# Mutating a nanobody against a Mesorhizobium carrier domain-containing protein

The target is a carrier domain-containing protein from an unclassified Mesorhizobium.

Target sequence: MTLLEIEQLVLKTLNALVAEKVEVSMTTRMRDLGLDSLDYNELATAIESRLGWFVDDYKLWQYESVRHVADAVASQELRTAEPPAVRQVLE

Starting nanobody, numbered sequentially along the chain: QWQLVESGGGLVQAGGSLRLSCTASGFTGIFKTMGWYRQTAGNEREWVAFIIGSFLPFYADSVKGRFTISRDNAKNTVYLQMNSLKPEDTAVYYCAARARGSTEQSWGQGTPVTVSS

Structure prediction before any mutation:
């Protein structure tokens, strides 16, 4: 996927996860989105589904802006070799 | 208190199709996400497909191109159309949903699917 396609994936997914009428842009701070731990798990799973590699959920909590998340996906900084085998079961 | 009610499981020949349904009985709010998980003998429960919001679907690699998830918001129902079924798809299939404003995911009782060769 191109960087632009990754940006659109991240924006679309976040817009679907946030409360109605919250708008998401590349400069939006992640902490302003009102996301809980299940939202982050679902974001990680969405990325995995479209990119075909496993995401380290714990790292997603570290990024301050939507831009930083998109850049981390594009650079594969979030990539892990181990599947999150119990992620959805534990929640 | 609302409950998830699943249907559509059963026995099917390999290459066949099944359609699973799950309805949130008694729910009056809006679901943030709805989806399907499955559990095979001797393994952990794994995700299969889910919808974020009303229209954004995601699939596990093992089912892409064969399974289609959809949602009817007016009925608070999620569907899983399963085509080109393989014996490896044999599992108990669980509906899952998360309401807006909830920090917890809710689960159905599971519906068994057996795909024979």
């Amino acid at each position: 996927m191109t960087l632009l396609e990754i940006e659109q994936l991240v924006l679309k997914t976040l817009n679907a996860l946030v409360a109605e009428k919250v708008e998401v842009s590349m400069t939006t701070r992640m902490r302003d989105l009102g996301l809980d731990s299940l939202d982050y798990n679902e974001l990680a799973t969405a990325i995995e589904s479209r990119l075909g590699w496993f995401v380290d959920d714990y790292k997603l909590w570290q990024y301050e802006s939507v831009r930083h998340v998109a850049d981390a996906v594009a650079s594969q900084e979030l990539r892990t070799a181990e599947p999150p085998a119990v992620r959805q079961v534990l929640e | 208190q609302w409950q998830l009610v699943e249907s559509g499981g059963g026995l099917v020949q390999a290459g066949g199709s099944l359609r699973l349904s799950c309805t949130a009985s008694g729910f009056t709010g809006i679901f943030k996400t709805m989806g399907w998980y499955r559990q095979t003998a001797g393994n952990e429960r794994e995700w299969v497909a889910f919808i974020i919001g009303s229209f954004l679907p995601f699939y596990a690699d093992s089912v892409k191109g064969r399974f289609t998830i959809s949602r009817d918001n007016a009925k608070n129902t999620v569907y899983l159309q399963m085509n080109s079924l393989k014996p490896e798809d044999t599992a108990v299939y669980y509906c899952a949903a998360r309401a807006r404003g909830s920090t917890e995911q809710s689960w159905g009782q599971g519906t068994p699917v057996t795909v024979s060769s």

All structures and outcomes here are computed predictions, and none comes from a binding measurement.

1. What happens when the nanobody takes T33Y/L56Q, in CDR1 and CDR2? The pair is predicted to impair binding severely, so the starting design remains the baseline. There, T33 hydrogen-bonds to target E42 and L56 rests against target K12. The candidate cannot be placed on the target with confidence. Tyrosine may crowd a site suited to small threonine, or glutamine may be too polar to replace leucine.

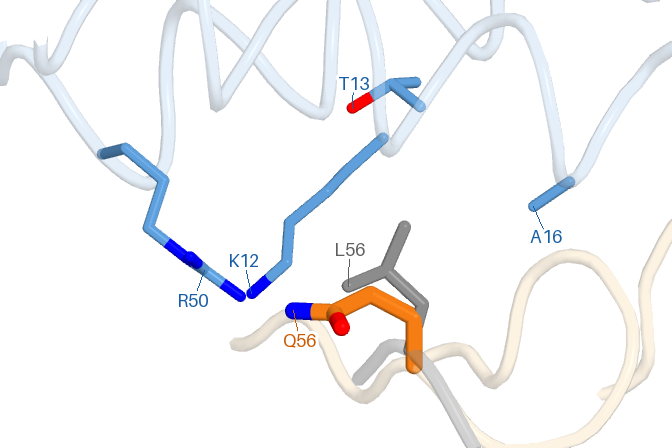
L56Q overlaid on the baseline pose, with the old side chain gray, the new one orange, and target K12, T13, A16 and R50 blue. Only one of the repeated predictions is pictured each time, with dashes for its possible hydrogen bonds; some don't hold up in repeat predictions, and the text doesn't count them.

2. How does F58W/S102T fare? It is predicted to impair binding greatly and is dropped. F58 in CDR2 sits among target helix residues L9, A46, S49 and R50, while S102 in CDR3 only grazes target D36. No reliable pose emerges. Tryptophan may be too large for the phenylalanine site, though the two mutations cannot be separated.

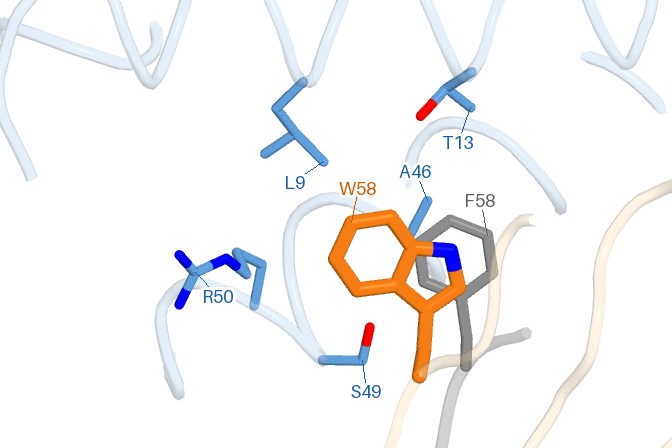
F58W beside target L9, T13, A46, S49 and R50.

3. What about K32R/F58Y? A large impairment of binding is predicted, and the baseline stays. K32 in CDR1 forms a salt bridge with target D39, lies against target L17 and hydrogen-bonds to its backbone. Arginine keeps the charge but changes reach and shape, while tyrosine adds a hydroxyl to the packed ring at 58. Either could explain why the pose becomes uncertain.

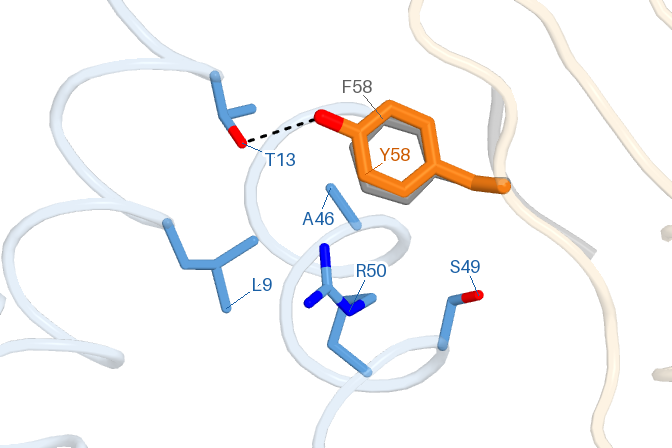
F58Y with target L9, T13, A46, S49 and R50.

4. Where does F50P/P57E, in CDR2, lead? It is predicted to impair binding sharply, leaves no dependable pose and is discarded. In the baseline, F50 covers target E42 and T45, and the P57 backbone hydrogen-bonds to target R50. Losing the ring could cost packing, and adding one proline while removing another could reshape the backbone.

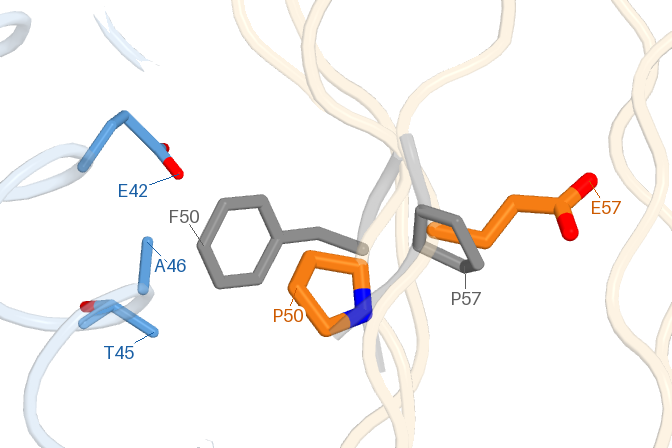
F50P/P57E with target E42, T45 and A46.

5. Does F58Y/Y59F make a difference? It is predicted to impair binding, though less drastically than the earlier candidates, and is not kept. Y59 hydrogen-bonds to target S49 through its backbone, which phenylalanine could also do. Suspicion therefore falls on the new hydroxyl at 58, but the pose is uncertain and neither mutation is isolated.

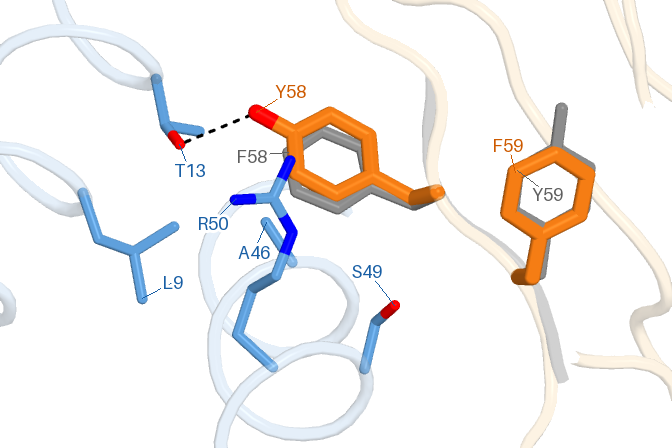
F58Y/Y59F near target L9, T13, A46, S49 and R50.

6. What follows from K32Y/S102E? Binding is predicted to be heavily impaired, so the baseline holds. Tyrosine cannot reproduce the salt bridge from K32 to target D39, and glutamate at 102 would bring a negative charge near target D36. Both plausibly clash with this acidic patch's needs, although there is no trustworthy pose to confirm it.

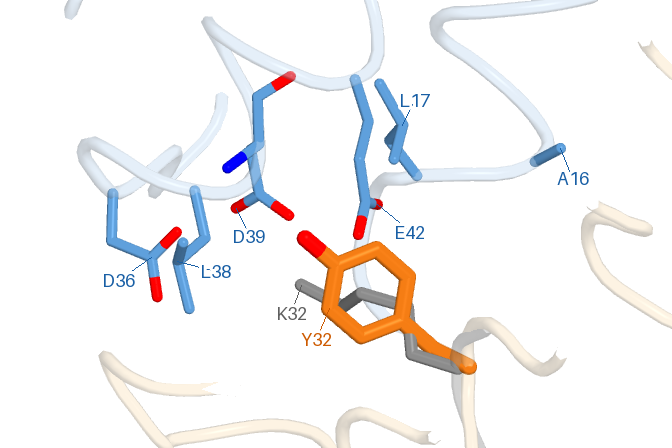
K32Y overlaid on the baseline pose, with target A16, L17, D36, L38, D39 and E42.

7. What does T103S do in CDR3? Predicted binding is essentially unchanged, and the baseline keeps threonine. Either residue only brushes target D36 and L38, so the lost methyl group probably contributes little. Framework residue W47 gains contact with target S49, without a clear benefit.

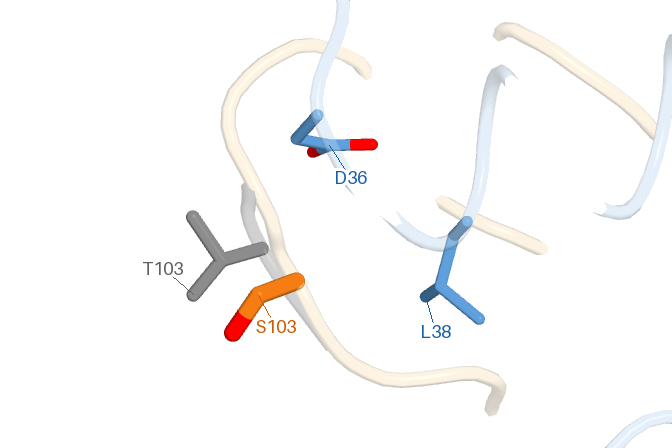
T103S near target D36 and L38.

8. How does the design respond to R100W, also in CDR3? This mutation is predicted to improve binding greatly, and the candidate becomes the baseline. Arginine hydrogen-bonds to the backbone of target A16 and V18, whereas tryptophan lies across target L17, V18 and A19. These residues are nonpolar, so covering them with a broad ring likely pays better than hydrogen bonds that compete with water. Nanobody I52 also gains contact with target E42.

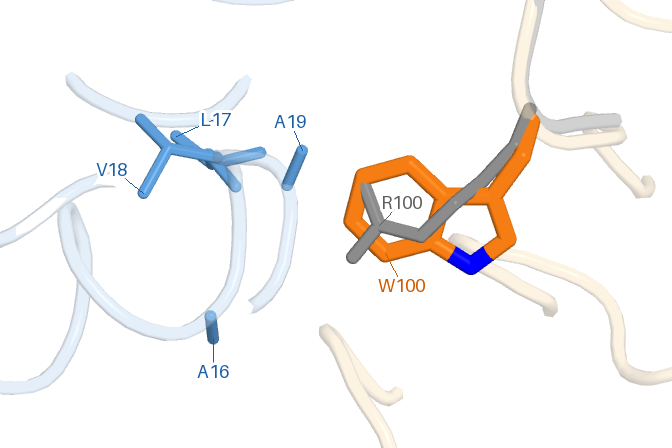
R100W with target A16, L17, V18 and A19.

9. What comes of T28S/F55G, in CDR1 and CDR2? The pair is predicted to impair binding severely and is set aside. Neither original residue touches the target consistently, so the contacts do not explain why a reliable pose is lost. One possibility is that these residues support the shapes of their loops.

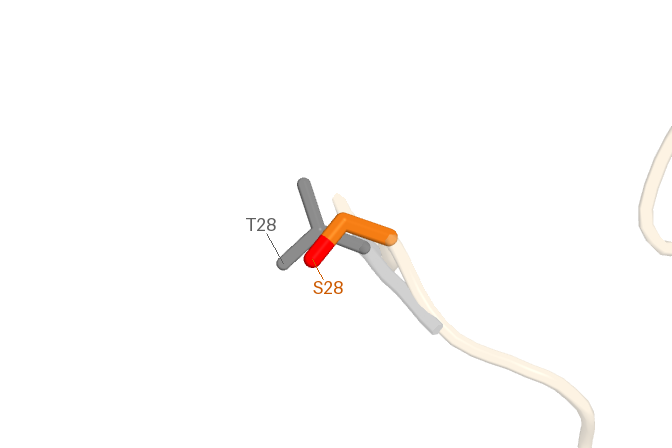
T28S, with no target residue close enough to be drawn.

10. And S102A/Q105Y, in CDR3? Binding is predicted to improve, and both mutations join R100W in the baseline. Position 102 still only skims target D36. Q105 hardly reaches target L38 and E42, but tyrosine presses against the leucine and hydrogen-bonds to the glutamate. A ring tipped with a hydroxyl seems suited to this mixed surface, although S102A may share the credit.

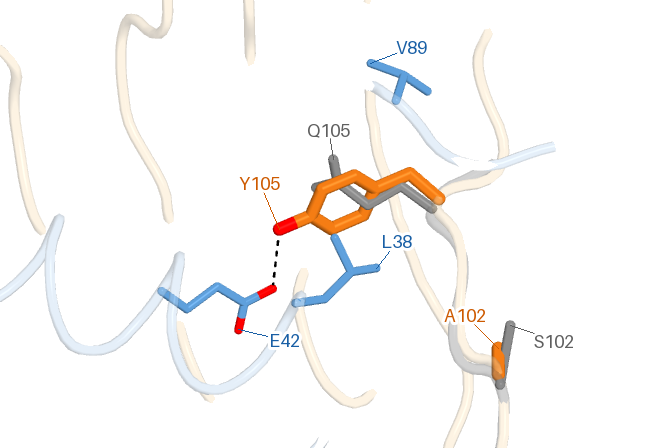
S102A/Q105Y with target L38, E42 and V89.

11. What is the effect of I52V in CDR2? It is predicted to impair binding, so isoleucine stays. I52 touches target A16, L17 and E42, while valine, one carbon smaller, loses the contact with E42. The position appears to need enough length to span these parts of the target.

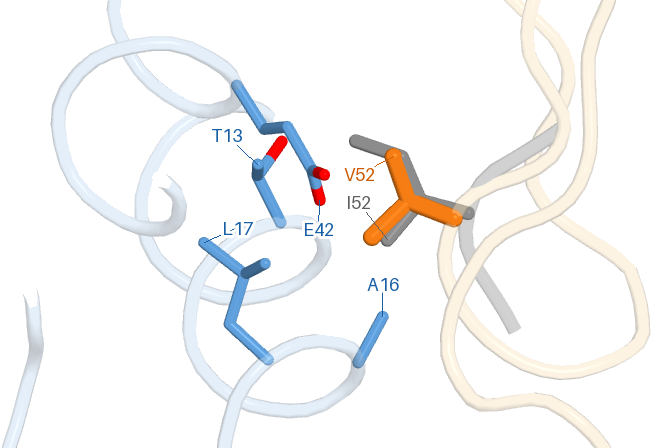
I52V among target T13, A16, L17 and E42.

12. How does Y105D compare with the baseline? It is predicted to impair binding drastically and is rejected. Tyrosine contacts target L38 and hydrogen-bonds to target E42, whereas the aspartate candidate has no convincing pose. The likely reasons are loss of the ring and a negative charge placed beside the target's glutamate.

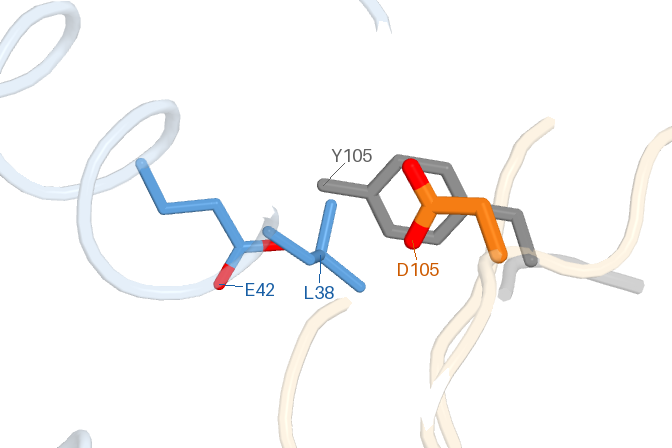
Y105D beside target L38 and E42.

13. What happens with L56F/Y105H? Predicted binding is strongly impaired, and neither mutation is kept. Like leucine, F56 touches target K12 and T13, and H105 retains the contact with target L38 and the hydrogen bond to target E42. The losses lie elsewhere: nanobody I52 leaves target E42, and F58 leaves target L9. Mutations can preserve their own contacts while disturbing others.

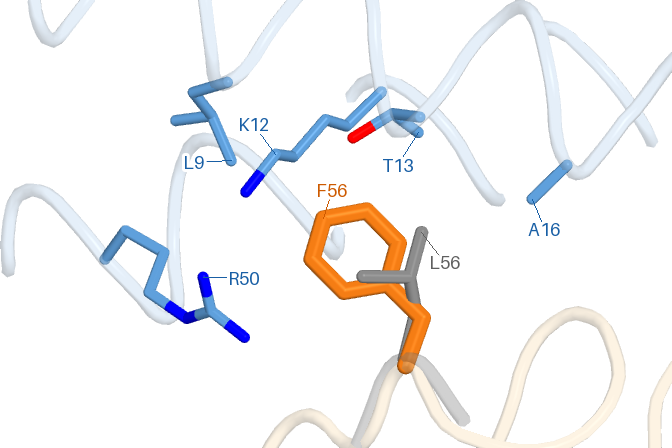
L56F, from L56F/Y105H, with target L9, K12, T13, A16 and R50.

14. Which way does L56V move the design? It is predicted to impair binding, and the baseline stands. Valine holds on to target K12 but loses T13, suggesting that it is too short to cover the stretch of helix that leucine reaches.

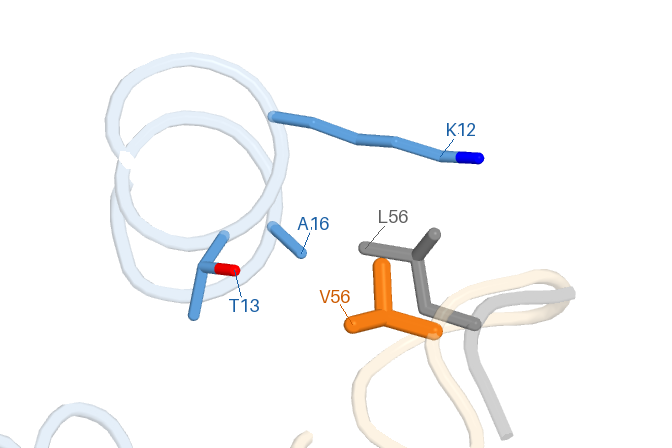
L56V near target K12, T13 and A16.

15. What does F50D bring? A severe impairment of binding is predicted, so phenylalanine remains. Its ring lies against target E42 in the baseline, and the candidate cannot be positioned reliably. Aspartate, like the earlier proline, removes that ring, and its charge probably repels the target's glutamate as well.

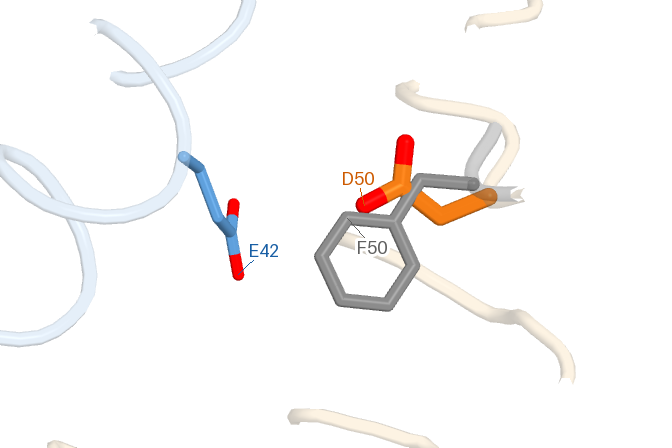
F50D overlaid on the baseline pose, beside target E42.

16. What about L56F alone? It is predicted to impair binding and is not adopted. Contacts with target K12 and T13 persist, but nanobody F58 again loses target L9, so the bulkier ring may displace its neighbor. The setback is smaller than with L56F/Y105H, which suggests that histidine adds its own cost in that pair.

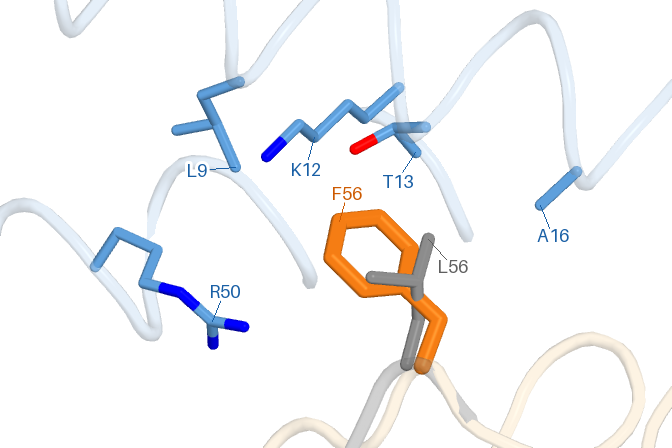
L56F with target L9, K12, T13, A16 and R50.

17. How does I52L/T103S turn out? It is predicted to improve binding and becomes the baseline. L52 keeps target L17 and E42 while giving up A16, S103 remains at the fringe of target D36 and L38, and W47 again gains target S49. Since T103S alone is neutral on an earlier baseline, leucine's different branching may be responsible, though the contacts do not show why.

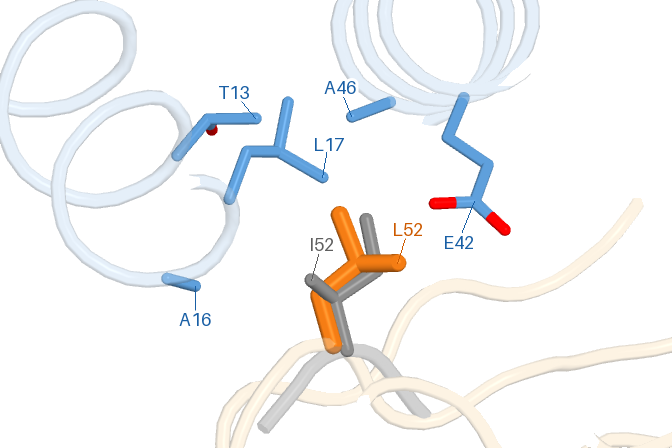
I52L among target T13, A16, L17, E42 and A46.

The best design overall carries I52L/R100W/S102A/T103S/Q105Y, which together are predicted to improve binding greatly over the start.

Final sequence: QWQLVESGGGLVQAGGSLRLSCTASGFTGIFKTMGWYRQTAGNEREWVAFILGSFLPFYADSVKGRFTISRDNAKNTVYLQMNSLKPEDTAVYYCAARAWGASEYSWGQGTPVTVSS

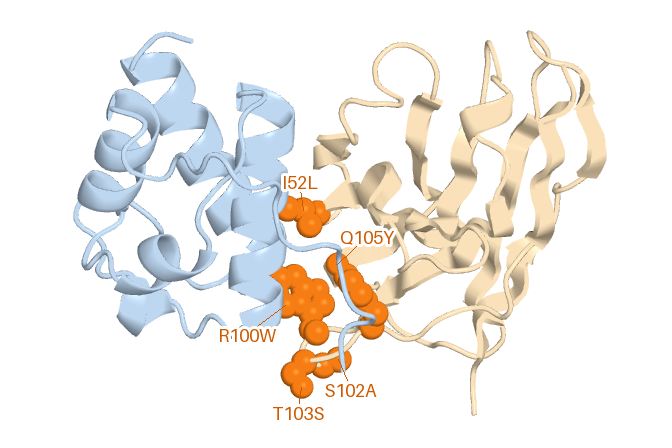
The final complex, with the target pale blue, the nanobody pale orange and side chains that differ from the start as orange spheres.

The predictions favor a binder that meets the target's acidic D36, D39 and E42 with positive charges and hydrogen-bond donors. Nanobody K32 and R98 supply the salt bridges, while T33 and Y105 hydrogen-bond to target E42. Around this patch, they favor well-fitted nonpolar surfaces: W100 over target L17 to A19, the Y105 ring on target L38, F50 on target E42 and T45, and F58 among target L9, A46, S49 and R50. Leucine fares best of the residues tried at nanobody positions 52 and 56. Further support comes from nanobody W47, Y59 and K64 around target S49, and from E44 at target Q88.

The predictions disfavor aspartate at nanobody positions 50 and 105, shorter valine at 52 or 56, and bulkier phenylalanine at 56. Replacing nanobody K32, T33 or F58 also looks risky, as does altering T28 and F55 despite their lack of steady contact, although that evidence comes only from paired mutations.